# Substitutions in a minibinder against RNA polymerase sigma-70 factor

The starting design is a 78-residue minibinder that lays its first and fourth helices against a helical surface of its target, RNA polymerase sigma-70 factor.

Target sequence: MHRIPVLDEKLLLKQTAEGDERAFEQLFRAYHQELGAYVLRVTKSVALAEEVVQEVFIKIWTKRTQLQEVNNFRSYLFIASRNHTYNVLRQQAREAMKQQTWASDTAQGSDHAAGEDMERYYTLIEEAVKKLPPQQQKVWLLSRREGLKHEEIASRLLLSRETVKRHISLAIGAITRYVQAHAGKMIPVFVILFEDLKK

Starting design: MRRFREWLRYMLALYEFFKRYRRGDITSEEFVRLIESAFGPLMSEEEREEMLRAARKSPESAYRFMSRLIYRKFFRRR

Predicted starting complex, target first:
């Protein structure tokens, strides 16, 4: 059984924005295990998954008045967790490079490269999205920017749910190929971004 | 539930202490002392020693150790 139906979720978001800790607890209980499992798949680390879940929910609480403007809490939550996960992985990559070697020569910019690799992934994704066929691009942007579920996208664009799923699958494939062709190393995070869309 | 509110209290305190450190409002030593003062009852002696070892590496390591510890105490069985 769903603990928080879509209609009740809007009320919980309003109550949480007003400082109601019981409403916040209900949002936490509805999502924290799914979020933890998602982050665990991304990072392969229970410790990082626990850290990301807590950090994301604490940040949401400290900025809770912004929840009144949120249309889809699940999408809001998972975007925040993805962004925090990227930051953690970037930090770990920088630490690993400092311990591993000195950038004594080739001027390949190892320390800069870790941070720039993450930003390069975002840039490559944006480039790939621009190259998508127009309807696939619309479907992708509604899913990613507005957080709409497949059924909501289908209703908005007057498509079948099956057609929306097909467009998303094609978009994921095209974006993945583009990023892999141009990125080099930081692929695991990209795969996890698209796992969220299958729900 | 009482456990969720305790978790929230501990995490908000830890988050605020770390933000004060990041802003430069307190030193790394002050950050560690705040952890010991506010979270002492939550930690065993072994956990306290691990926290102090993490803190010697960096305040960020101590923050991450405490974040994981708080999660385990309130949501994960040991």
């Amino acid at each position: 059984m769903h603990r928080i139906p879509v209609l009740d979720e809007k009320l919980l978001l309003k109550q949480t924005a007003e400082g109601d800790e019981r409403a916040f607890e209900q949002l936490f209980r509805a999502y924290h295990q799914e979020l933890g499992a998602y982050v665990l798949r991304v990072t392969k680390s229970v410790a990082l998954a626990e850290e990301v879940v807590q950090e994301v929910f604490i940040k949401i609480w400290t900025k809770r008045t912004q929840l009144q403007e949120v249309n889809n809490f699940r999408s809001y939550l998972f975007i925040a967790s993805r962004n925090h996960t990227y930051n953690v992985l970037r930090q770990q990559a920088r630490e690993a490079m400092k311990q591993q070697t000195w950038a004594s020569d080739t001027a390949q910019g190892s320390d800069h490269a870790a941070g720039e690799d993450m930003e390069r992934y975002y840039t490559l994704i944006e480039e790939a999205v621009k190259k998508l066929p127009p309807q696939q691009q619309k479907v992708w942007l509604l899913s990613r920017r507005e957080g709409l579920k497949h059924e909501e996208i289908a209703s908005r664009l007057l498509l079948s749910r099956e057609t929306v799923k097909r467009h998303i699958s094609l978009a994921i494939g095209a974006i993945t190929r583009y990023v892999q062709a141009h990125a080099g190393k930081m692929i695991p995070v990209f795969v996890i971004l698209f796992e969220d869309l299958k729900k | 539930m009482r456990r969720f509110r305790e978790w929230l209290r501990y995490m908000l305190a830890l988050y605020e202490f770390f933000k004060r450190y990041r802003r430069g409002d307190i030193t790394s030593e002050e950050f560690v002392r705040l952890i010991e003062s506010a979270f002492g009852p939550l930690m065993s002696e072994e956990e306290r020693e691990e926290m102090l070892r993490a803190a010697r590496k960096s305040p960020e390591s101590a923050y991450r150790f405490m974040s994981r510890l708080i999660y385990r105490k309130f949501f994960r069985r040991r």

Helix 1 covers the target's hydrophobic Phe24, Phe28, Ile58 and Trp61, while helix 4 runs along its polar Glu50, Glu51, Gln54 and Glu55. All structures and binding effects here are computed from modelled interfaces, not measured. Each mutant is made from and compared with the working design, the best so far, which changes only where stated. Substituted residues always belong to the binder.

## Trp7→Asp

Problem: Trp7, in helix 1, rests against target Phe28, Gln54 and Ile58 and hydrogen-bonds to Gln54. Would Trp7→Asp bind more weakly or more strongly?

Solution: Far more weakly, by prediction, and no reliable binding pose emerges. A small, charged side chain probably cannot replace a broad ring on this largely hydrophobic patch.

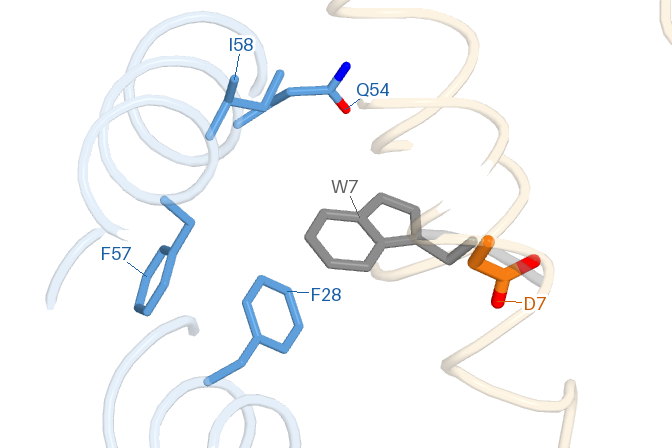
Trp7→Asp near target Phe28, Gln54 and Ile58, with the old side chain gray, the new orange and target residues blue. In every panel, a dashed line is a polar contact in that particular model; the text follows the consensus of the predictions, so the two can differ.

## Tyr71→Arg

Problem: Tyr71, in helix 4, lies against target Glu50 and Gln54, with a backbone hydrogen bond to the latter. Would Tyr71→Arg be preferred?

Solution: No; neither is predicted to bind better. Arginine keeps both neighbors and forms a salt bridge with Glu50. Losing that hydrogen bond and several contacts elsewhere may cancel the gain.

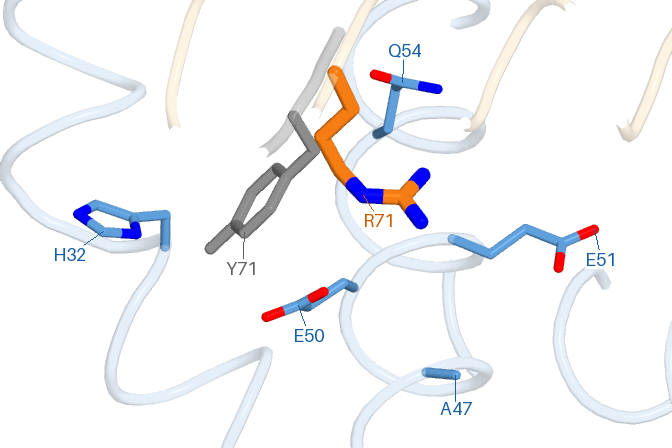
Tyr71→Arg near target Glu50, Glu51 and Gln54.

## Phe4→Tyr + Arg68→Asp

Problem: Phe4, in helix 1, nestles against target Phe24, Glu25 and Phe28; Arg68, in helix 4, touches target Ala47. Is it correct that this mutant outperforms the working design?

Solution: Incorrect; it is predicted to underperform badly, and its placement is uncertain. Aspartate may be repelled by the target's glutamates, and tyrosine's hydroxyl may suit the hydrophobic patch poorly. Their effects cannot be separated.

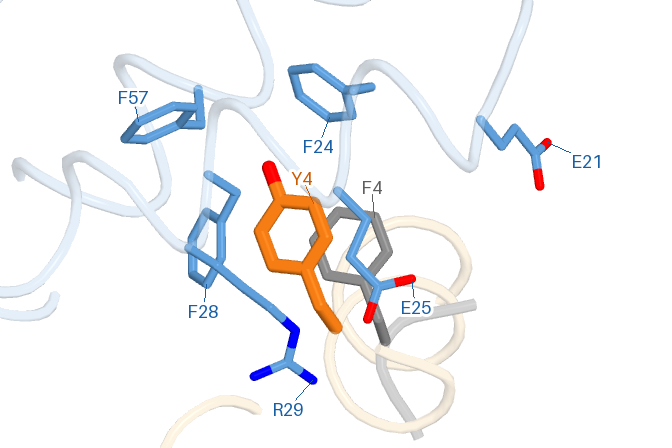
Phe4→Tyr, overlaid on the earlier pose, near target Phe24, Glu25 and Phe28.

## Tyr15→Trp + Tyr71→Leu

Problem: Tyr15, in helix 1, contacts target Ile58, Lys59 and Thr62, while Tyr71 meets target Glu50 and Gln54. Does this pair raise binding?

Solution: It doesn't; it lowers predicted binding. Trp15 loses Lys59, Leu71 retains only Glu50, and binder Ser67 gives up a hydrogen bond to Gln54. Thinner coverage is a plausible cause, and either substitution could be responsible.

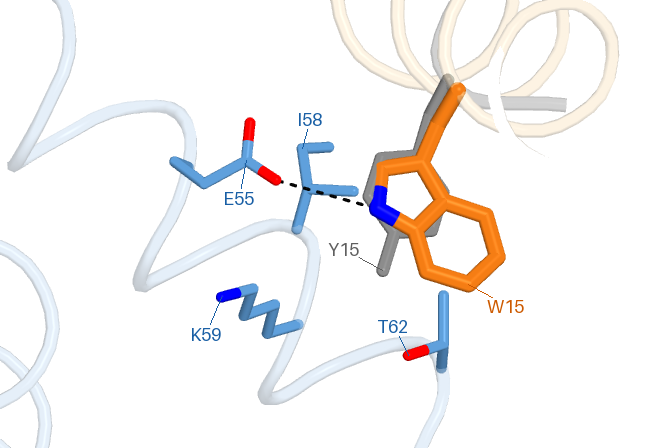
Tyr15→Trp near target Ile58, Lys59 and Thr62.

## Ile70→Val

Problem: Ile70, in helix 4, only grazes target Gln54. What affinity change is expected from Ile70→Val?

Solution: None to speak of is predicted. Valine grazes Gln54 too, so the missing carbon probably contributed little.

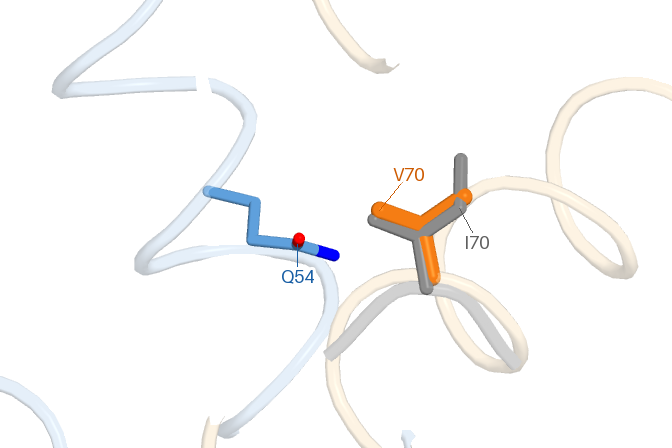
Ile70→Val beside target Gln54.

## Phe75→Leu

Problem: Phe75, in helix 4, leans on target Phe28. Would discarding Phe75→Leu mean missing a better binder?

Solution: Yes; it is predicted to bind better and becomes the working design. Leucine still meets Phe28, while binder Trp7 loses its contact there and Tyr71 its hydrogen bond to Gln54. A smaller hydrophobic side chain may fit more easily, but the contacts do not explain the gain.

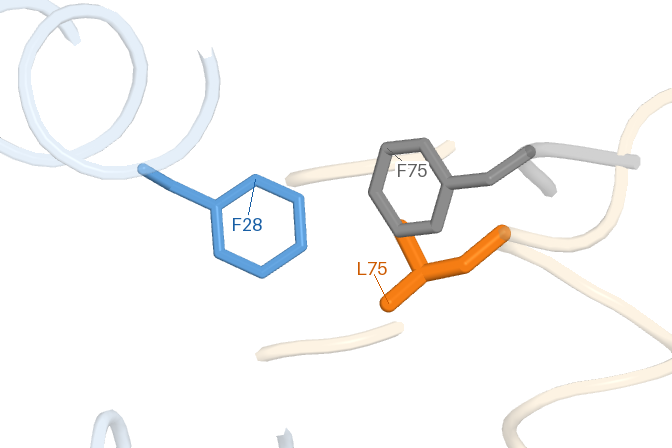
Phe75→Leu beside target Phe28.

## Met11→Arg + Tyr71→Phe

Problem: Met11, in helix 1, touches target Gln54 and Ile58, and Tyr71 lies on target Glu50 and Gln54. Would this mutant bind more weakly or more strongly?

Solution: Probably neither; the predictions are roughly equal. Arg11 stays on Ile58, hydrogen-bonds to Gln54 and pairs with target Glu55, while Phe71 keeps tyrosine's contacts. Binder Arg64 loses its salt bridge to target Glu51, perhaps offsetting the new one.

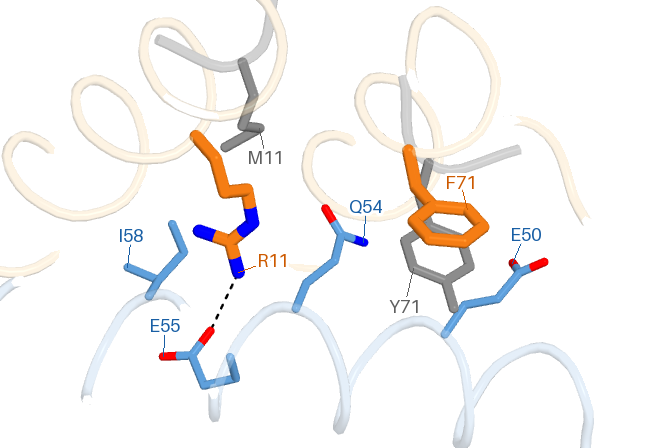
Met11→Arg + Tyr71→Phe near target Glu50, Gln54, Glu55 and Ile58.

## Arg77→Trp

Problem: Arg77, in the binder's tail, just brushes target Gln33. Would Arg77→Trp be preferred?

Solution: No; predicted binding is similar. Tryptophan makes the same glancing contact, so its large ring apparently finds little to cover.

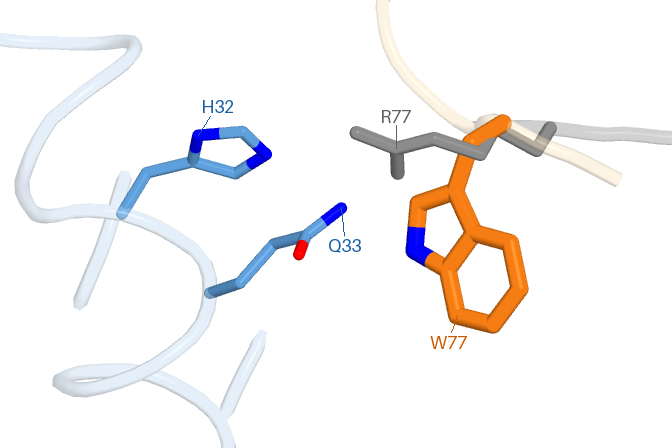
Arg77→Trp near target His32 and Gln33.

## Tyr15→Met

Problem: Tyr15 now rests on target Ile58 and Thr62. Is it correct that Tyr15→Met outperforms the working design?

Solution: Incorrect; predicted performance is on par. Methionine keeps Ile58 and trades Thr62 for target Glu55 and Lys59. A flexible hydrophobic chain seems to serve as well as the ring.

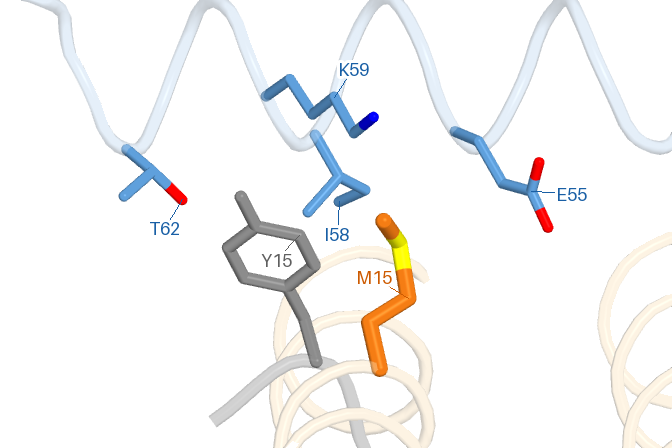
Tyr15→Met near target Glu55, Ile58, Lys59 and Thr62.

## Trp7→Asn

Problem: Trp7 lies against target Gln54 and Ile58 and hydrogen-bonds to Gln54. Does Trp7→Asn raise binding?

Solution: It doesn't; predicted binding falls sharply. Asparagine preserves a hydrogen bond to Gln54 but none of the packing. Since neutral asparagine and charged aspartate both fare so poorly, the ring's bulk is probably what matters.

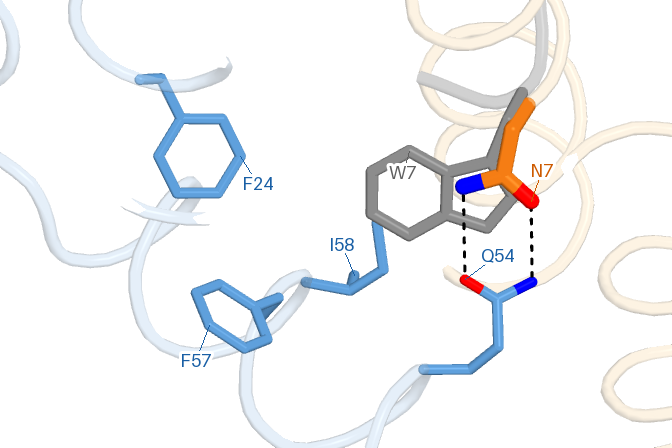
Trp7→Asn near target Phe24, Gln54 and Ile58.

## Ser67→Leu + Tyr71→Trp

Problem: Ser67, in helix 4, has a backbone hydrogen bond to target Gln54, and Tyr71 contacts target Glu50 and Gln54. What affinity change is expected from this pair?

Solution: A predicted increase, making this the working design. Leu67 keeps the backbone bond and adds contact with target Glu51 and Glu55. Trp71 retains both neighbors, reaches target Val53 and hydrogen-bonds to Glu50. The larger side chains probably bury more surface, including the glutamates' carbon stems, though neither can be credited alone.

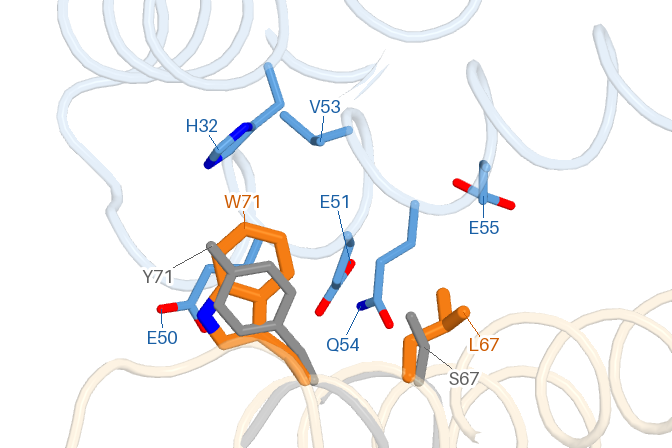
Ser67→Leu + Tyr71→Trp near target Glu50, Glu51, Val53, Gln54 and Glu55.

## Phe4→Tyr + Arg68→Lys

Problem: Phe4 sits against target Phe24, Glu25 and Phe28, and Arg68 now forms a salt bridge with target Glu51. Would discarding this mutant mean missing a better binder?

Solution: No; predicted binding declines. Tyr4 loses Phe24, and Lys68 makes no lasting target contact despite its positive charge. Either loss could explain the decline, which comes even as binder Trp7 regains target Phe28 and Ile58.

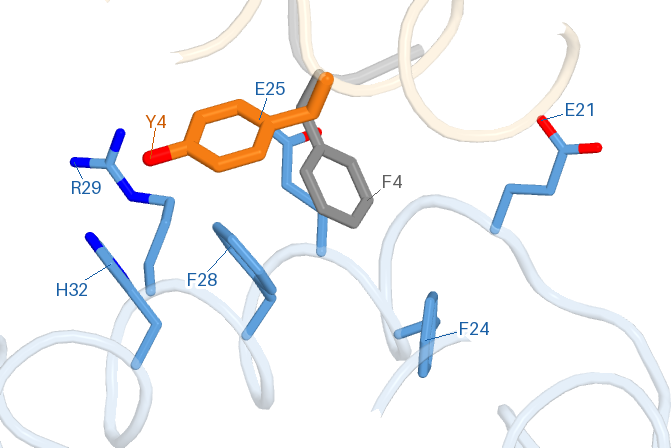
Phe4→Tyr near target Phe24, Glu25 and Phe28.

## Leu67→Ala + Trp71→Tyr

Problem: Leu67 covers target Glu51 and Glu55; Trp71 spans target Glu50, Val53 and Gln54. Would this mutant bind more weakly or more strongly?

Solution: More weakly, according to the prediction. Ala67 keeps only the backbone bond to Gln54, and Tyr71 loses Val53 and the hydrogen bond to Glu50. This supports the value of bulk at this pair of positions, without showing which matters more.

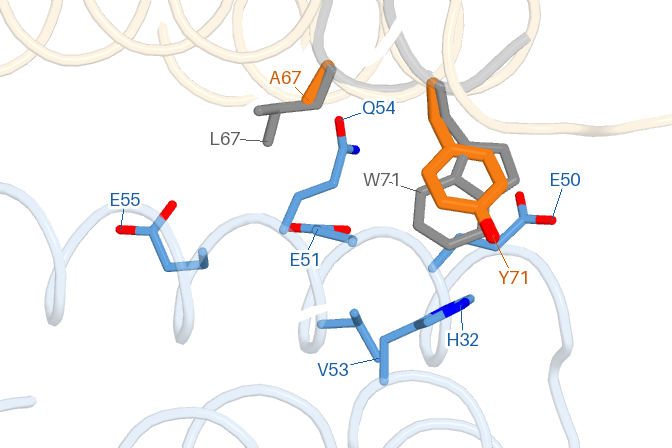
Leu67→Ala + Trp71→Tyr near target Glu50, Glu51, Val53, Gln54 and Glu55.

## Lys57→Arg + Tyr63→His

Problem: Lys57, in helix 3, has no persistent target contact, while Tyr63, in helix 4, touches and hydrogen-bonds to target Glu55. Would this mutant be preferred?

Solution: No; the two are predicted to bind about equally. Arg57 also stays off the target, and His63 only skims Glu55, suggesting that tyrosine's contact is dispensable.

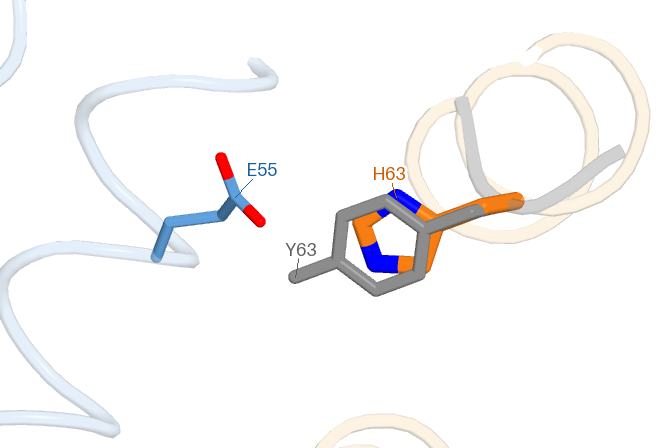
Tyr63→His beside target Glu55.

## Ile35→Val + Lys57→Arg

Problem: Neither Ile35, in helix 2, nor Lys57 consistently touches the target. Is it correct that this mutant outperforms the working design?

Solution: Incorrect; the predictions are level. Both replacements are conservative and remain off the interface, which probably explains the lack of effect.

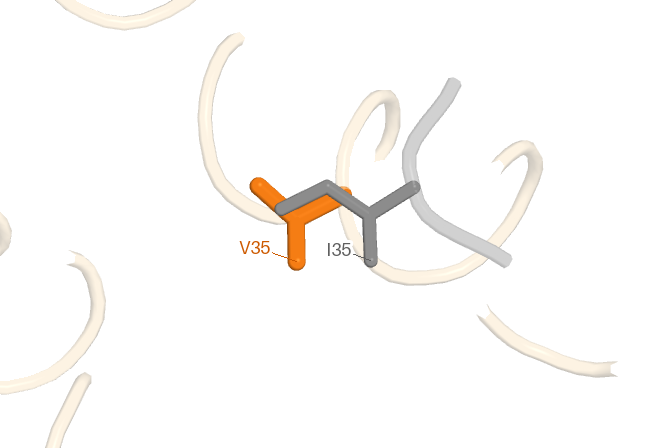
Ile35→Val, with no target residue close enough to draw.

## Glu16→Leu + Tyr63→His

Problem: Glu16, in helix 1, makes no lasting target contact, and Tyr63 lies against target Glu55 with a hydrogen bond. Does this pair raise binding?

Solution: It doesn't; predicted binding is flat. Leu16 finds no partner, and this time His63 hydrogen-bonds to Glu55. Histidine appears to be tolerated with or without that bond.

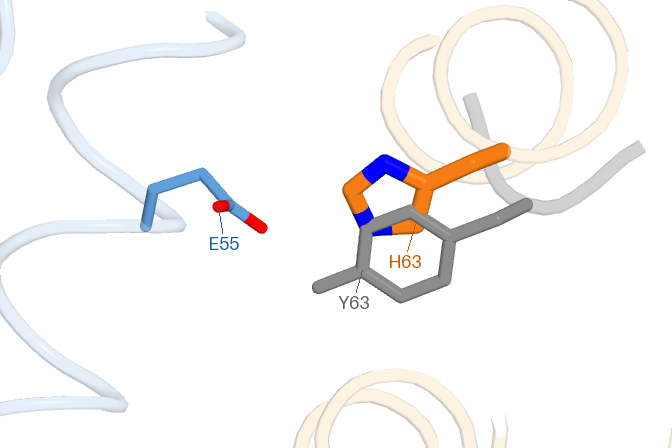
Tyr63→His beside target Glu55.

## Met1→Ser

Problem: Met1, at the binder's N-terminus, has no stable target contact in the working design. What affinity change is expected from Met1→Ser?

Solution: The prediction shows essentially none. Serine makes side-chain and backbone hydrogen bonds with target Glu25, while binder Arg5 loses its salt bridge to target Glu21. The changes may cancel, and bonds at an exposed chain end often add little.

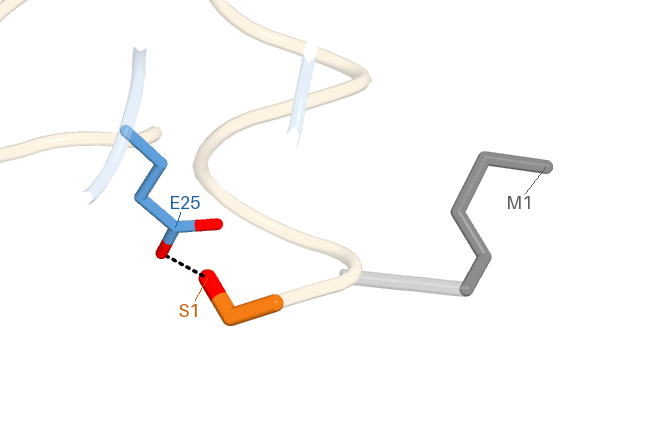
Met1→Ser beside target Glu25, with the old binder overlaid on the new pose.

## What this target wants from a binder

The best design carries Ser67→Leu + Tyr71→Trp + Phe75→Leu. It is predicted to bind far better than the starting design, with a confidently modelled interface.

Final design: MRRFREWLRYMLALYEFFKRYRRGDITSEEFVRLIESAFGPLMSEEEREEMLRAARKSPESAYRFMLRLIWRKFLRRR

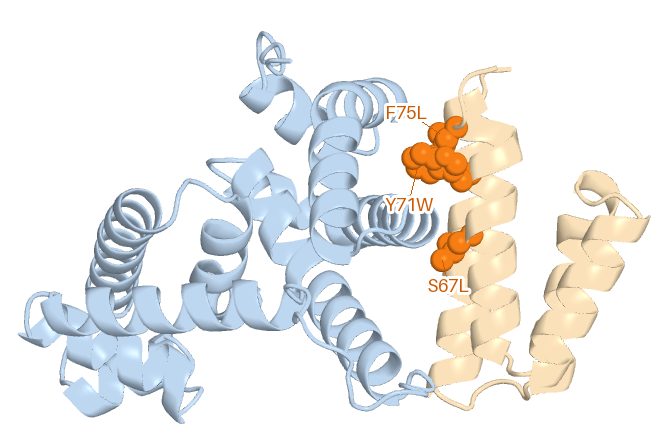
The final complex, with the target pale blue, the binder pale orange and side chains that differ from the start as orange spheres.

On binder helix 1, the predictions favor a large ring at position 7, where tryptophan lies against target Gln54. Phe4 covers target Phe24 and Phe28 and is worth keeping, although tyrosine appears there only alongside a second substitution. Binder Leu8 and Leu12, both untested, extend the hydrophobic face to target Trp61. Positions 11 and 15 seem to accept different long side chains that reach target Ile58.

On helix 4, the predictions favor Leu67 and Trp71 together, covering the target from Glu50 to Glu55, and leucine over phenylalanine at position 75 against target Phe28. Arg68, paired with target Glu51, is the safest choice at its position, while position 63 takes tyrosine or histidine.

The predictions argue against small polar residues at position 7, shrinking positions 67 and 71 together, and combining Tyr4 with aspartate or lysine at 68. New salt bridges and changes at the fringe bring no clear predicted gain; well-fitted packing appears to count for more.